# Designing a minibinder against a nucleotide pyrophosphatase

The target is a nucleotide pyrophosphatase from a Candidatus Aminicenantes bacterium, possibly a single domain of the full protein.

Target sequence: MMKQIYIVSGLPRSGTSMLMQILDAGGLPVASDAKRKPDRSNPKGYLEVESIIDKLKDNPDYVFNFEDKVLKVIAYGLQYLPPGNYKLIYVNRNIEEILDSMEEMMRAKDEERDDTKKAFIKLNNKTKADIKEREDMQVLFVNYNEILSSPKKHLEDIHCFLEERNLDLEKMIEVVDGKLYRQRRER

Its site combines helical residues, including Tyr76, Met102, Met105, Met106, Phe120 and Leu123, with loop residues such as Pro12, Arg13 and Asp110. The 64-residue binder meets this surface through its first and third helices.

Starting binder: NAEELFRMNQELIKILSKDEDLIEEAKELKEKLEKFEPSSEDMEEFKQMQIGLLDDYIEEQKKK

A model of the two together, with the target as the first chain:
Amino acid sequence: MMKQIYIVSGLPRSGTSMLMQILDAGGLPVASDAKRKPDRSNPKGYLEVESIIDKLKDNPDYVFNFEDKVLKVIAYGLQYLPPGNYKLIYVNRNIEEILDSMEEMMRAKDEERDDTKKAFIKLNNKTKADIKEREDMQVLFVNYNEILSSPKKHLEDIHCFLEERNLDLEKMIEVVDGKLYRQRRER
Amino acid sequence: NAEELFRMNQELIKILSKDEDLIEEAKELKEKLEKFEPSSEDMEEFKQMQIGLLDDYIEEQKKK
């Protein structure tokens, strides 16, 4: 019997780390290798598996170590998930915010920004089309900006999608409220 | 480390945006990216996305 594997995915800088924090707070066991150091996107540093895409390329069955857990795999890595039993949450974000976040991370202006944007949109659209066609995946699309603007409404949708896990919705909401509080103070 | 990854991204985007067959340049850049050792998860994700864009480009050019 194949157990459920949970995936959080999206383009880099789309809010996948925030969603991992939300699910962790809600009580969903997180796949991690404990060696990852904290950073601004993952202050605890244990919500990811180091080099997961390379590990899946080398041995796709590695993913089955994470049954009943949530694993973060960005958009490009989804093609390396073997046939299985997945619930996938795909995070979208305003493309201009993604591009701004990339420039901030790199501490540099993207001189080719319009072409970068086209490339990112193309990859995102291809990925979303591909996962919709996979019969072994149940997919929920969410929007980072909508979660921040109406957290209770959109986290209820996530909670419903994951109803078998009986996650703590209030703790999930607290993660978003805490982020919104910090953002207001930093302005 | 971030400066090197940024320069490779700029080279990548120029390859993708030109109306030319640049398969060999794309393969050379992919090899550089594969050897790059990211210092953070953010850099790892950015590296893997660049590799993905190059793989898609190479596949598309072979069909032409």
């Amino acid at each position: 019997m194949m157990k459920q594997i949970y995936i959080v995915s999206g383009l880099p800088r789309s809010g996948t780390s925030m969603l991992m924090q939300i699910l962790d707070a809600g009580g969903l066991p997180v796949a991690s290798d404990a060696k990852r150091k904290p950073d601004r996107s993952n202050p605890k540093g244990y919500l990811e598996v180091e080099s997961i895409i390379d590990k899946l390329k080398d041995n796709p069955d590695y993913v089955f170590n994470f049954e009943d857990k949530v694993l973060k795999v960005i958009a490009y890595g989804l093609q390396y998930l073997p046939p299985g039993n997945y619930k996938l949450i795909y995070v979208n974000r305003n493309i201009e915010e993604i591009l701004d976040s990339m420039e901030e991370m790199m501490r540099a202006k993207d001189e080719e920004r319009d072409d970068t944007k086209k490339a990112f949109i193309k990859l995102n659209n291809k990925t979303k089309a591909d996962i919709k066609e996979r019969e072994d995946m149940q997919v929920l699309f969410v929007n980072y900006n909508e979660i921040l603007s109406s957290p209770k409404k959109h986290l209820e949708d996530i909670h419903c999608f994951l109803e078998e896990r009986n996650l703590d919705l209030e703790k999930m909401i607290e993660v978003v409220d805490g982020k919104l509080y910090r953002q207001r103070r930093e302005r | 480390n971030a400066e090197e990854l940024f320069r490779m991204n700029q080279e990548l985007i120029k390859i993708l945006s030109k109306d030319e067959d640049l398969i060999e340049e794309a393969k050379e850049l992919k090899e550089k990216l594969e050897k790059f050792e990211p210092s953070s998860e953010d850099m790892e994700e950015f590296k893997q996305m660049q590799i993905g864009l190059l793989d898609d480009y190479i596949e598309e050019q072979k069909k032409k």

All structures and outcomes here are computed, with each effect inferred by comparing predicted interfaces and none measured. Every variant is made from the running best and compared with it, and mutations always refer to the binder.

## The flanks and the third helix

What A2K, L5E and E60I together produce is much weaker predicted binding. The binder's Ala2 and Leu5 only graze the target's Met106. The new Lys2 sits near the like-charged target Arg107, while Ile60 gives up a salt bridge to target Lys122. Binder Gln10 also loses its hydrogen bond to target Asp110. Both charge changes could be costly, but neither is isolated.

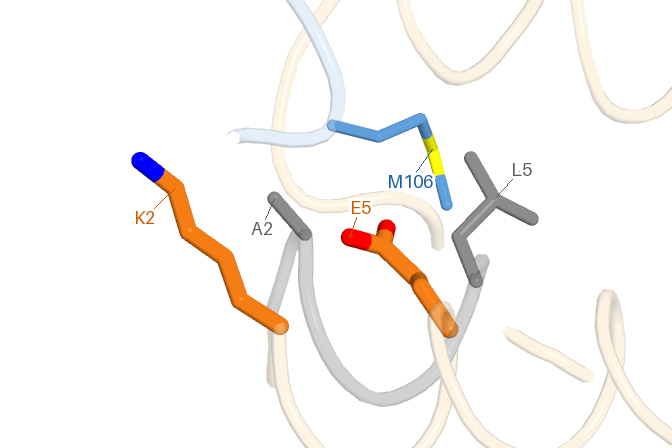
A2K and L5E beside target Met106, with old side chains in gray, new ones in orange and target residues in blue. Only one of the repeated predictions is pictured each time, with dashes for its possible hydrogen bonds; the description keeps to bonds found in a majority of the models.

Predicted binding strength for the S40N, G52Q and L53Y variant is far lower than for the running best. Originally, binder Leu53 rests against target Ala119, Phe120 and Leu123, while binder Ser40 and Gly52 make only glancing contacts. Larger side chains may crowd the interface, but the variant cannot be placed reliably on the target, so no contacts are available to test that idea.

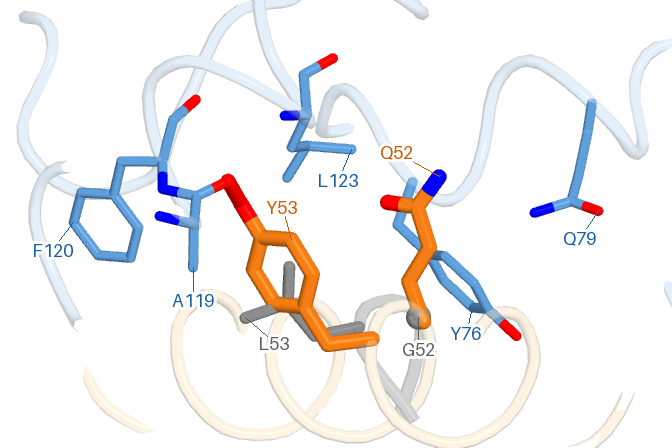
L53Y and G52Q with target Tyr76, Gln79, Ala119, Phe120 and Leu123.

With D42F, the binder is expected to bind about as tightly. Its Asp42 forms a salt bridge with target Arg13 and touches Met105, whereas phenylalanine lies against both and reaches Met102 and Met106. Added nonpolar contact may offset the lost charge pair.

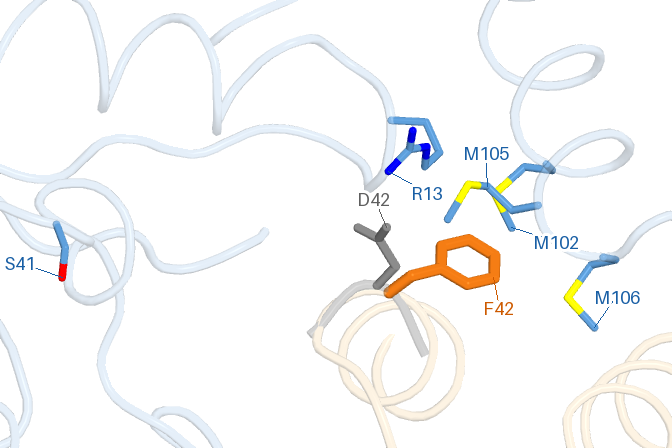
D42F with target Arg13, Ser41, Met102, Met105 and Met106.

The affinity of the A2I, D42T and L53I variant is predicted to sink below that of the running best. Binder Ile2 gains packing on target Met105 and Met106, Thr42 reduces the salt bridge with target Arg13 to a hydrogen bond, and Ile53 keeps leucine's partners. The binder's Phe6, Lys14 and Ser17 also lose contacts, so the cost has no single clear source.

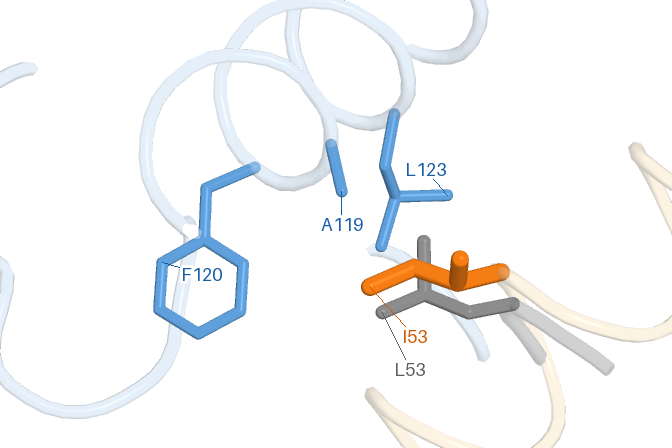
L53I with target Ala119, Phe120 and Leu123.

F46Y leaves predicted binding essentially unaltered. Either ring on the binder's third helix lies against target Met102, Met105 and Met106. These flexible side chains apparently accommodate the added hydroxyl without rewarding it.

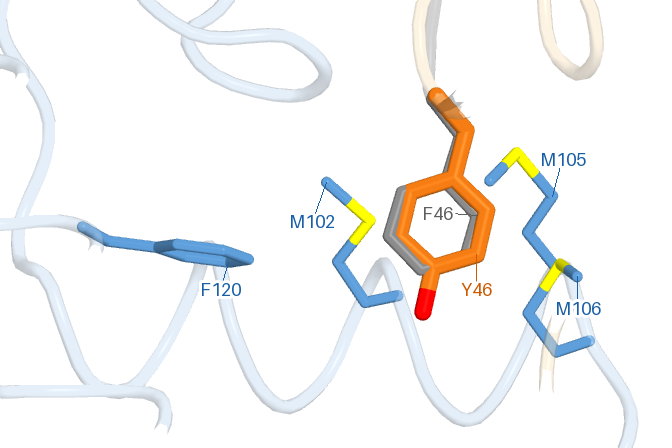
F46Y with target Met102, Met105, Met106 and Phe120.

For G52K, modelled binding strength is far below that of the running best. The binder's Gly52 scarcely meets target Tyr76. Lysine presses against Tyr76 and Leu123 and brings its positive charge close to Lys126, while binder Ile51 and Asp55 lose their hold on that tyrosine. Crowding and repulsion are plausible causes, and crowding would also fit the earlier variant containing G52Q.

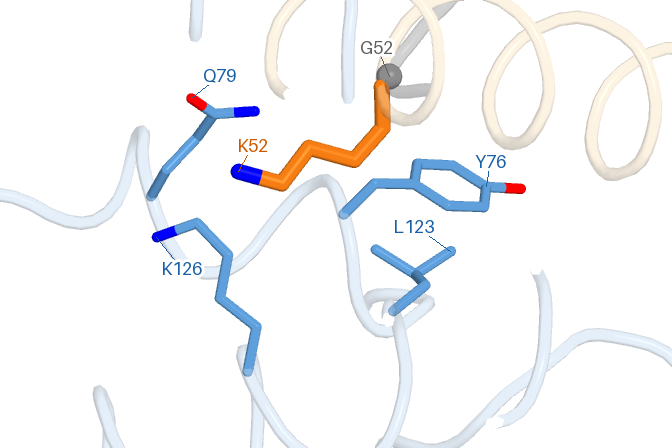
G52K with target Tyr76, Gln79, Leu123 and Lys126.

With S40V, M43Q and Q48E, the binder is expected to bind much less tightly. Its position 40 remains marginal, but Gln43 abandons methionine's packing on target Met105 and Met106. Binder Glu48 keeps contact with target Ile53 while losing glutamine's hydrogen bond to Asp54, an unfavorable neighbor for another acid. Either loss could contribute. The starting design remains the running best.

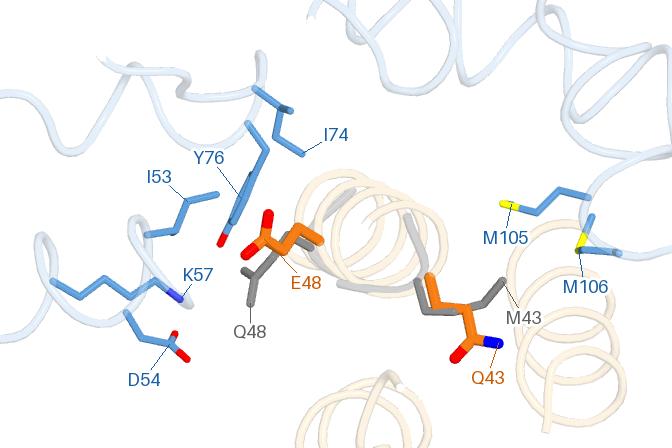
Q48E and M43Q with target Ile53, Asp54, Tyr76, Met105 and Met106.

## Around the target's Phe120

The N9H variant's predicted affinity rises above that of the running best. On the binder's first helix, Asn9 only brushes target Asp110 and Thr116. Histidine hydrogen-bonds to both and packs against Met102, Thr116 and Phe120. A ring with polar nitrogens seems well suited to this boundary between polar and hydrophobic surface. N9H is carried forward.

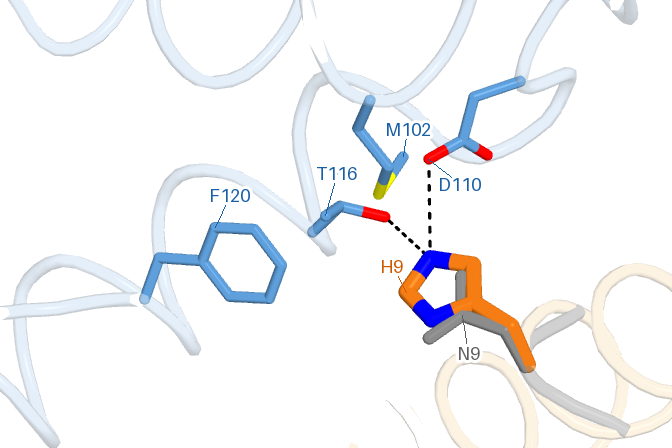
N9H with target Met102, Asp110, Thr116 and Phe120.

What M49L and D56M produce is tighter predicted binding. Binder Leu49 retains methionine's contacts with target Pro12 and Phe120 but releases Leu123. Binder Met56, replacing an aspartate that hardly reached the target, lies along its Lys122, Leu123 and Lys126. Covering the leucine and the nonpolar stems of the lysines may explain the gain, although neither mutation is tested alone. Both are kept.

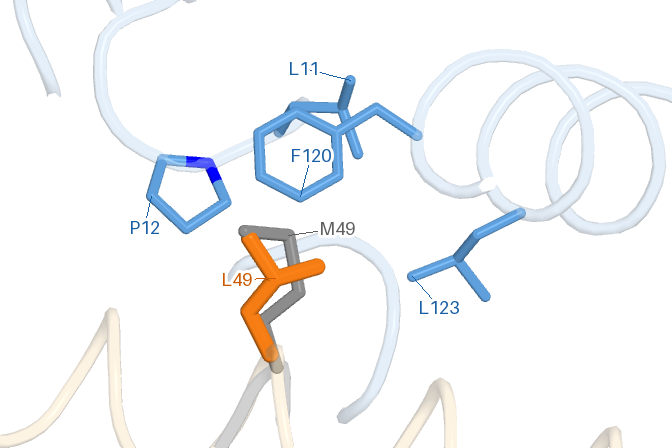
M49L with target Leu11, Pro12, Phe120 and Leu123.

## The methionine patch and the surface near Tyr76

Predicted binding strength for the A2V, F46Y and D55F variant is about level with the running best. Binder Val2 gains contact with target Met106, Tyr46 again keeps its methionine partners, and Phe55 exchanges a hydrogen bond to target Tyr76 for packing. Binder Phe6, His9 and Lys14 lose contacts, so gains and losses may cancel. The mutations are not retained.

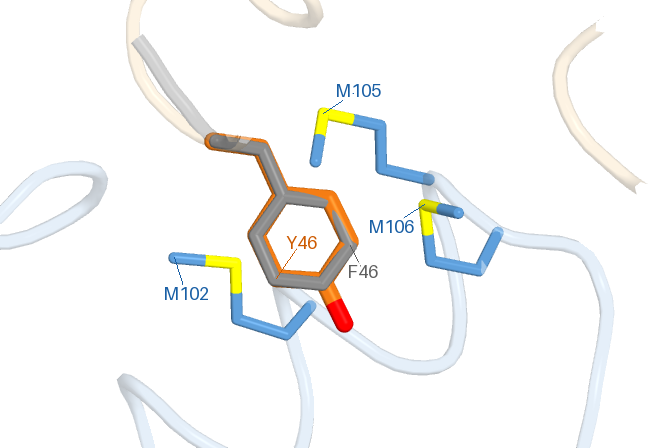
F46Y with target Met102, Met105 and Met106.

With E41N, F46Q and Q48F, the binder is expected to bind more tightly. Its Asn41 replaces a like-charge approach to target Glu48 with a hydrogen bond. Binder Gln46 still lies against the target methionines, so an aromatic ring appears dispensable there. Binder Phe48 gives up the hydrogen bond to target Asp54 but spans Ile53 and Tyr76. Relieved repulsion and broader packing are both credible explanations, and the mutations go forward together.

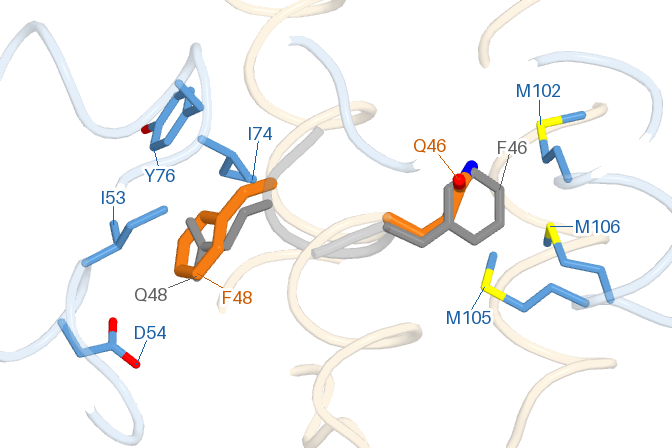
Q48F and F46Q with target Ile53, Asp54, Tyr76, Met102, Met105 and Met106.

The E45K variant's affinity probably stays level with that of the running best. Binder Glu45 pairs with target Lys72 while sitting near the target's Glu48. Lysine reverses this attraction and repulsion, and binder Asn41 loses its hydrogen bond. Both side chains pack on target Pro12 and Ile74, which may matter more than the sign of the charge.

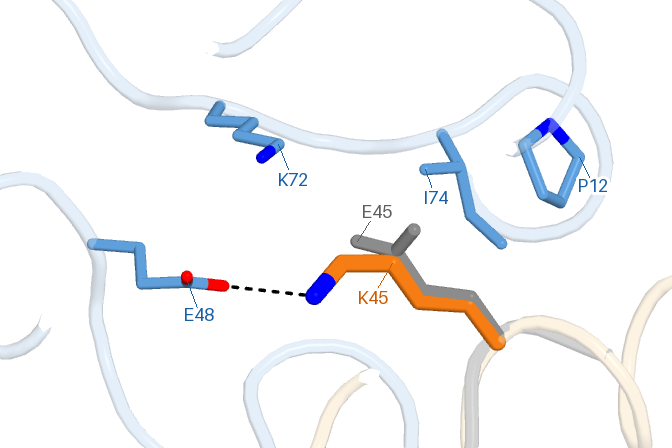
E45K with target Pro12, Glu48, Lys72 and Ile74.

Q46M and L49I together produce weaker predicted binding. Binder Met46 adds target Pro12 to glutamine's partners, and Ile49 adds target Leu123 to leucine's. These extra contacts do not explain the decline. Isoleucine's branching near the backbone may suit the helix poorly, but its effect is not isolated.

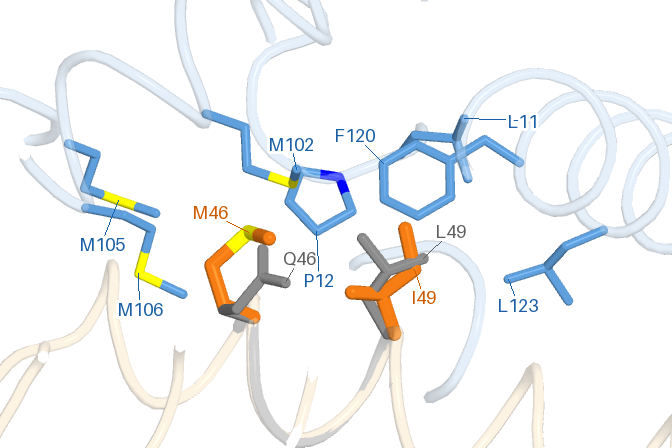
Q46M and L49I with target Pro12, Met102, Met105, Met106, Phe120 and Leu123.

## The edges of the interface

Modelled binding strength for the D19P, E31G and M43L variant is about the same as for the running best. Binder positions 19 and 31 have no stable target contact before or after. Leu43 only skims target Met105, where methionine packed, and binder Gln46 loses target Met106. This loosening appears tolerable.

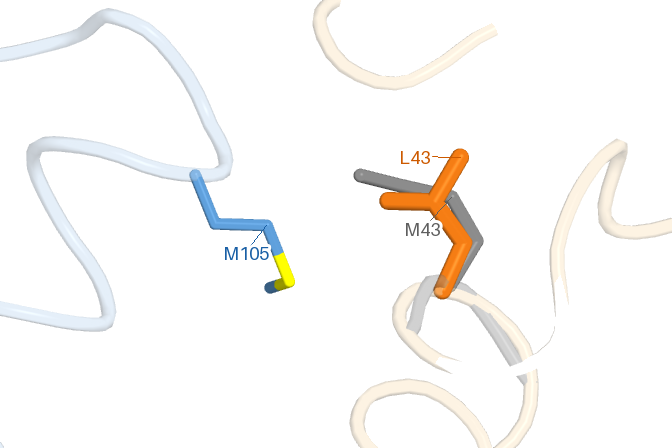
M43L beside target Met105.

With E44S, the binder is expected to bind about as tightly. Its Glu44 lies near the like-charged target Asp54, whereas serine makes no lasting contact. That repulsion seems to cost little.

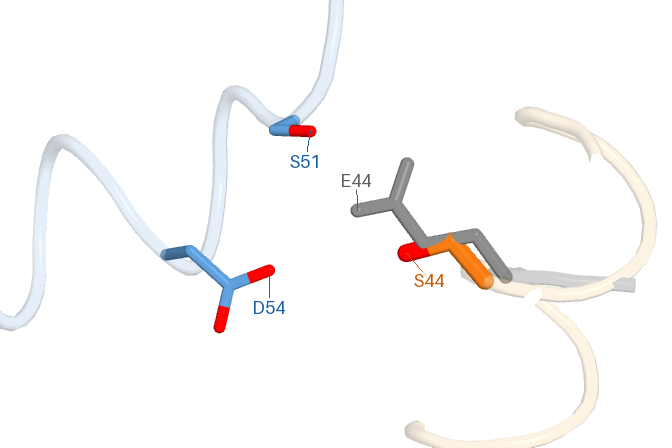
E44S with target Ser51 and Asp54.

The affinity of the L16V and F48Y variant probably matches that of the running best. Binder position 16 just grazes target Ala119 with either side chain. Binder Tyr48 preserves the packing on target Ile53 and Tyr76 and adds a hydrogen bond to Asp54, which may only repay the cost of removing water from the polar groups.

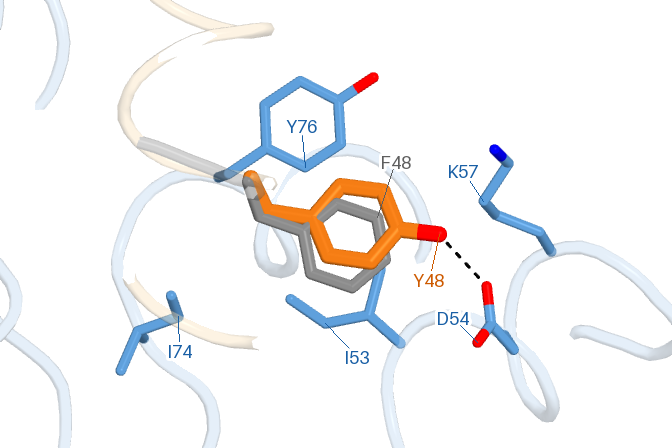
F48Y with target Ile53, Asp54, Lys57, Ile74 and Tyr76.

## What the target wants from a binder

The best design overall carries N9H, E41N, F46Q, Q48F, M49L and D56M. Its interface is modelled with confidence, and it is predicted to bind far more tightly than the starting design.

Final binder: NAEELFRMHQELIKILSKDEDLIEEAKELKEKLEKFEPSSNDMEEQKFLQIGLLDMYIEEQKKK

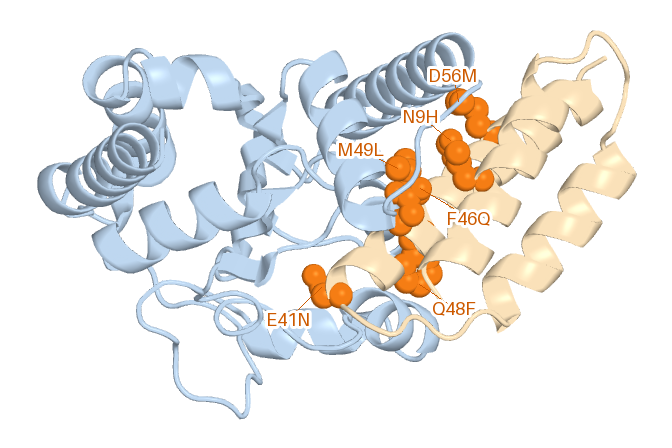
The final complex, with the target in pale blue, the binder in pale orange and side chains that differ from the start as orange spheres.

On the binder's first helix, the predictions favor histidine at position 9, which hydrogen-bonds to target Asp110 and Thr116 while packing on Met102 and Phe120. It is the only gain traced to a single mutation. Binder Phe6 and Ile13 supply packing on either side, although alternatives to them are untested.

On the third helix, the predictions favor a hydrophobic face: an aromatic ring at 48 against target Ile53 and Tyr76, leucines at 49 and 53 against target Phe120, and methionine at 56 across target Leu123. Neutral asparagine at 41 appears to suit the target's Glu48. Support for these choices comes from combined mutations. The binder's Asp42 and Glu60 pair with target Arg13 and Lys122, although phenylalanine serves about as well at 42. Position 45 accepts either charge, and 46 accepts glutamine or an aromatic ring.

The clearest thing to avoid is lysine at binder position 52, where keeping glycine is the safest predicted choice. More tentatively, the predictions disfavor lysine at 2, an acid at 48, isoleucine at 49, replacing Leu53 and losing the salt bridge at 60, each seen only alongside other mutations.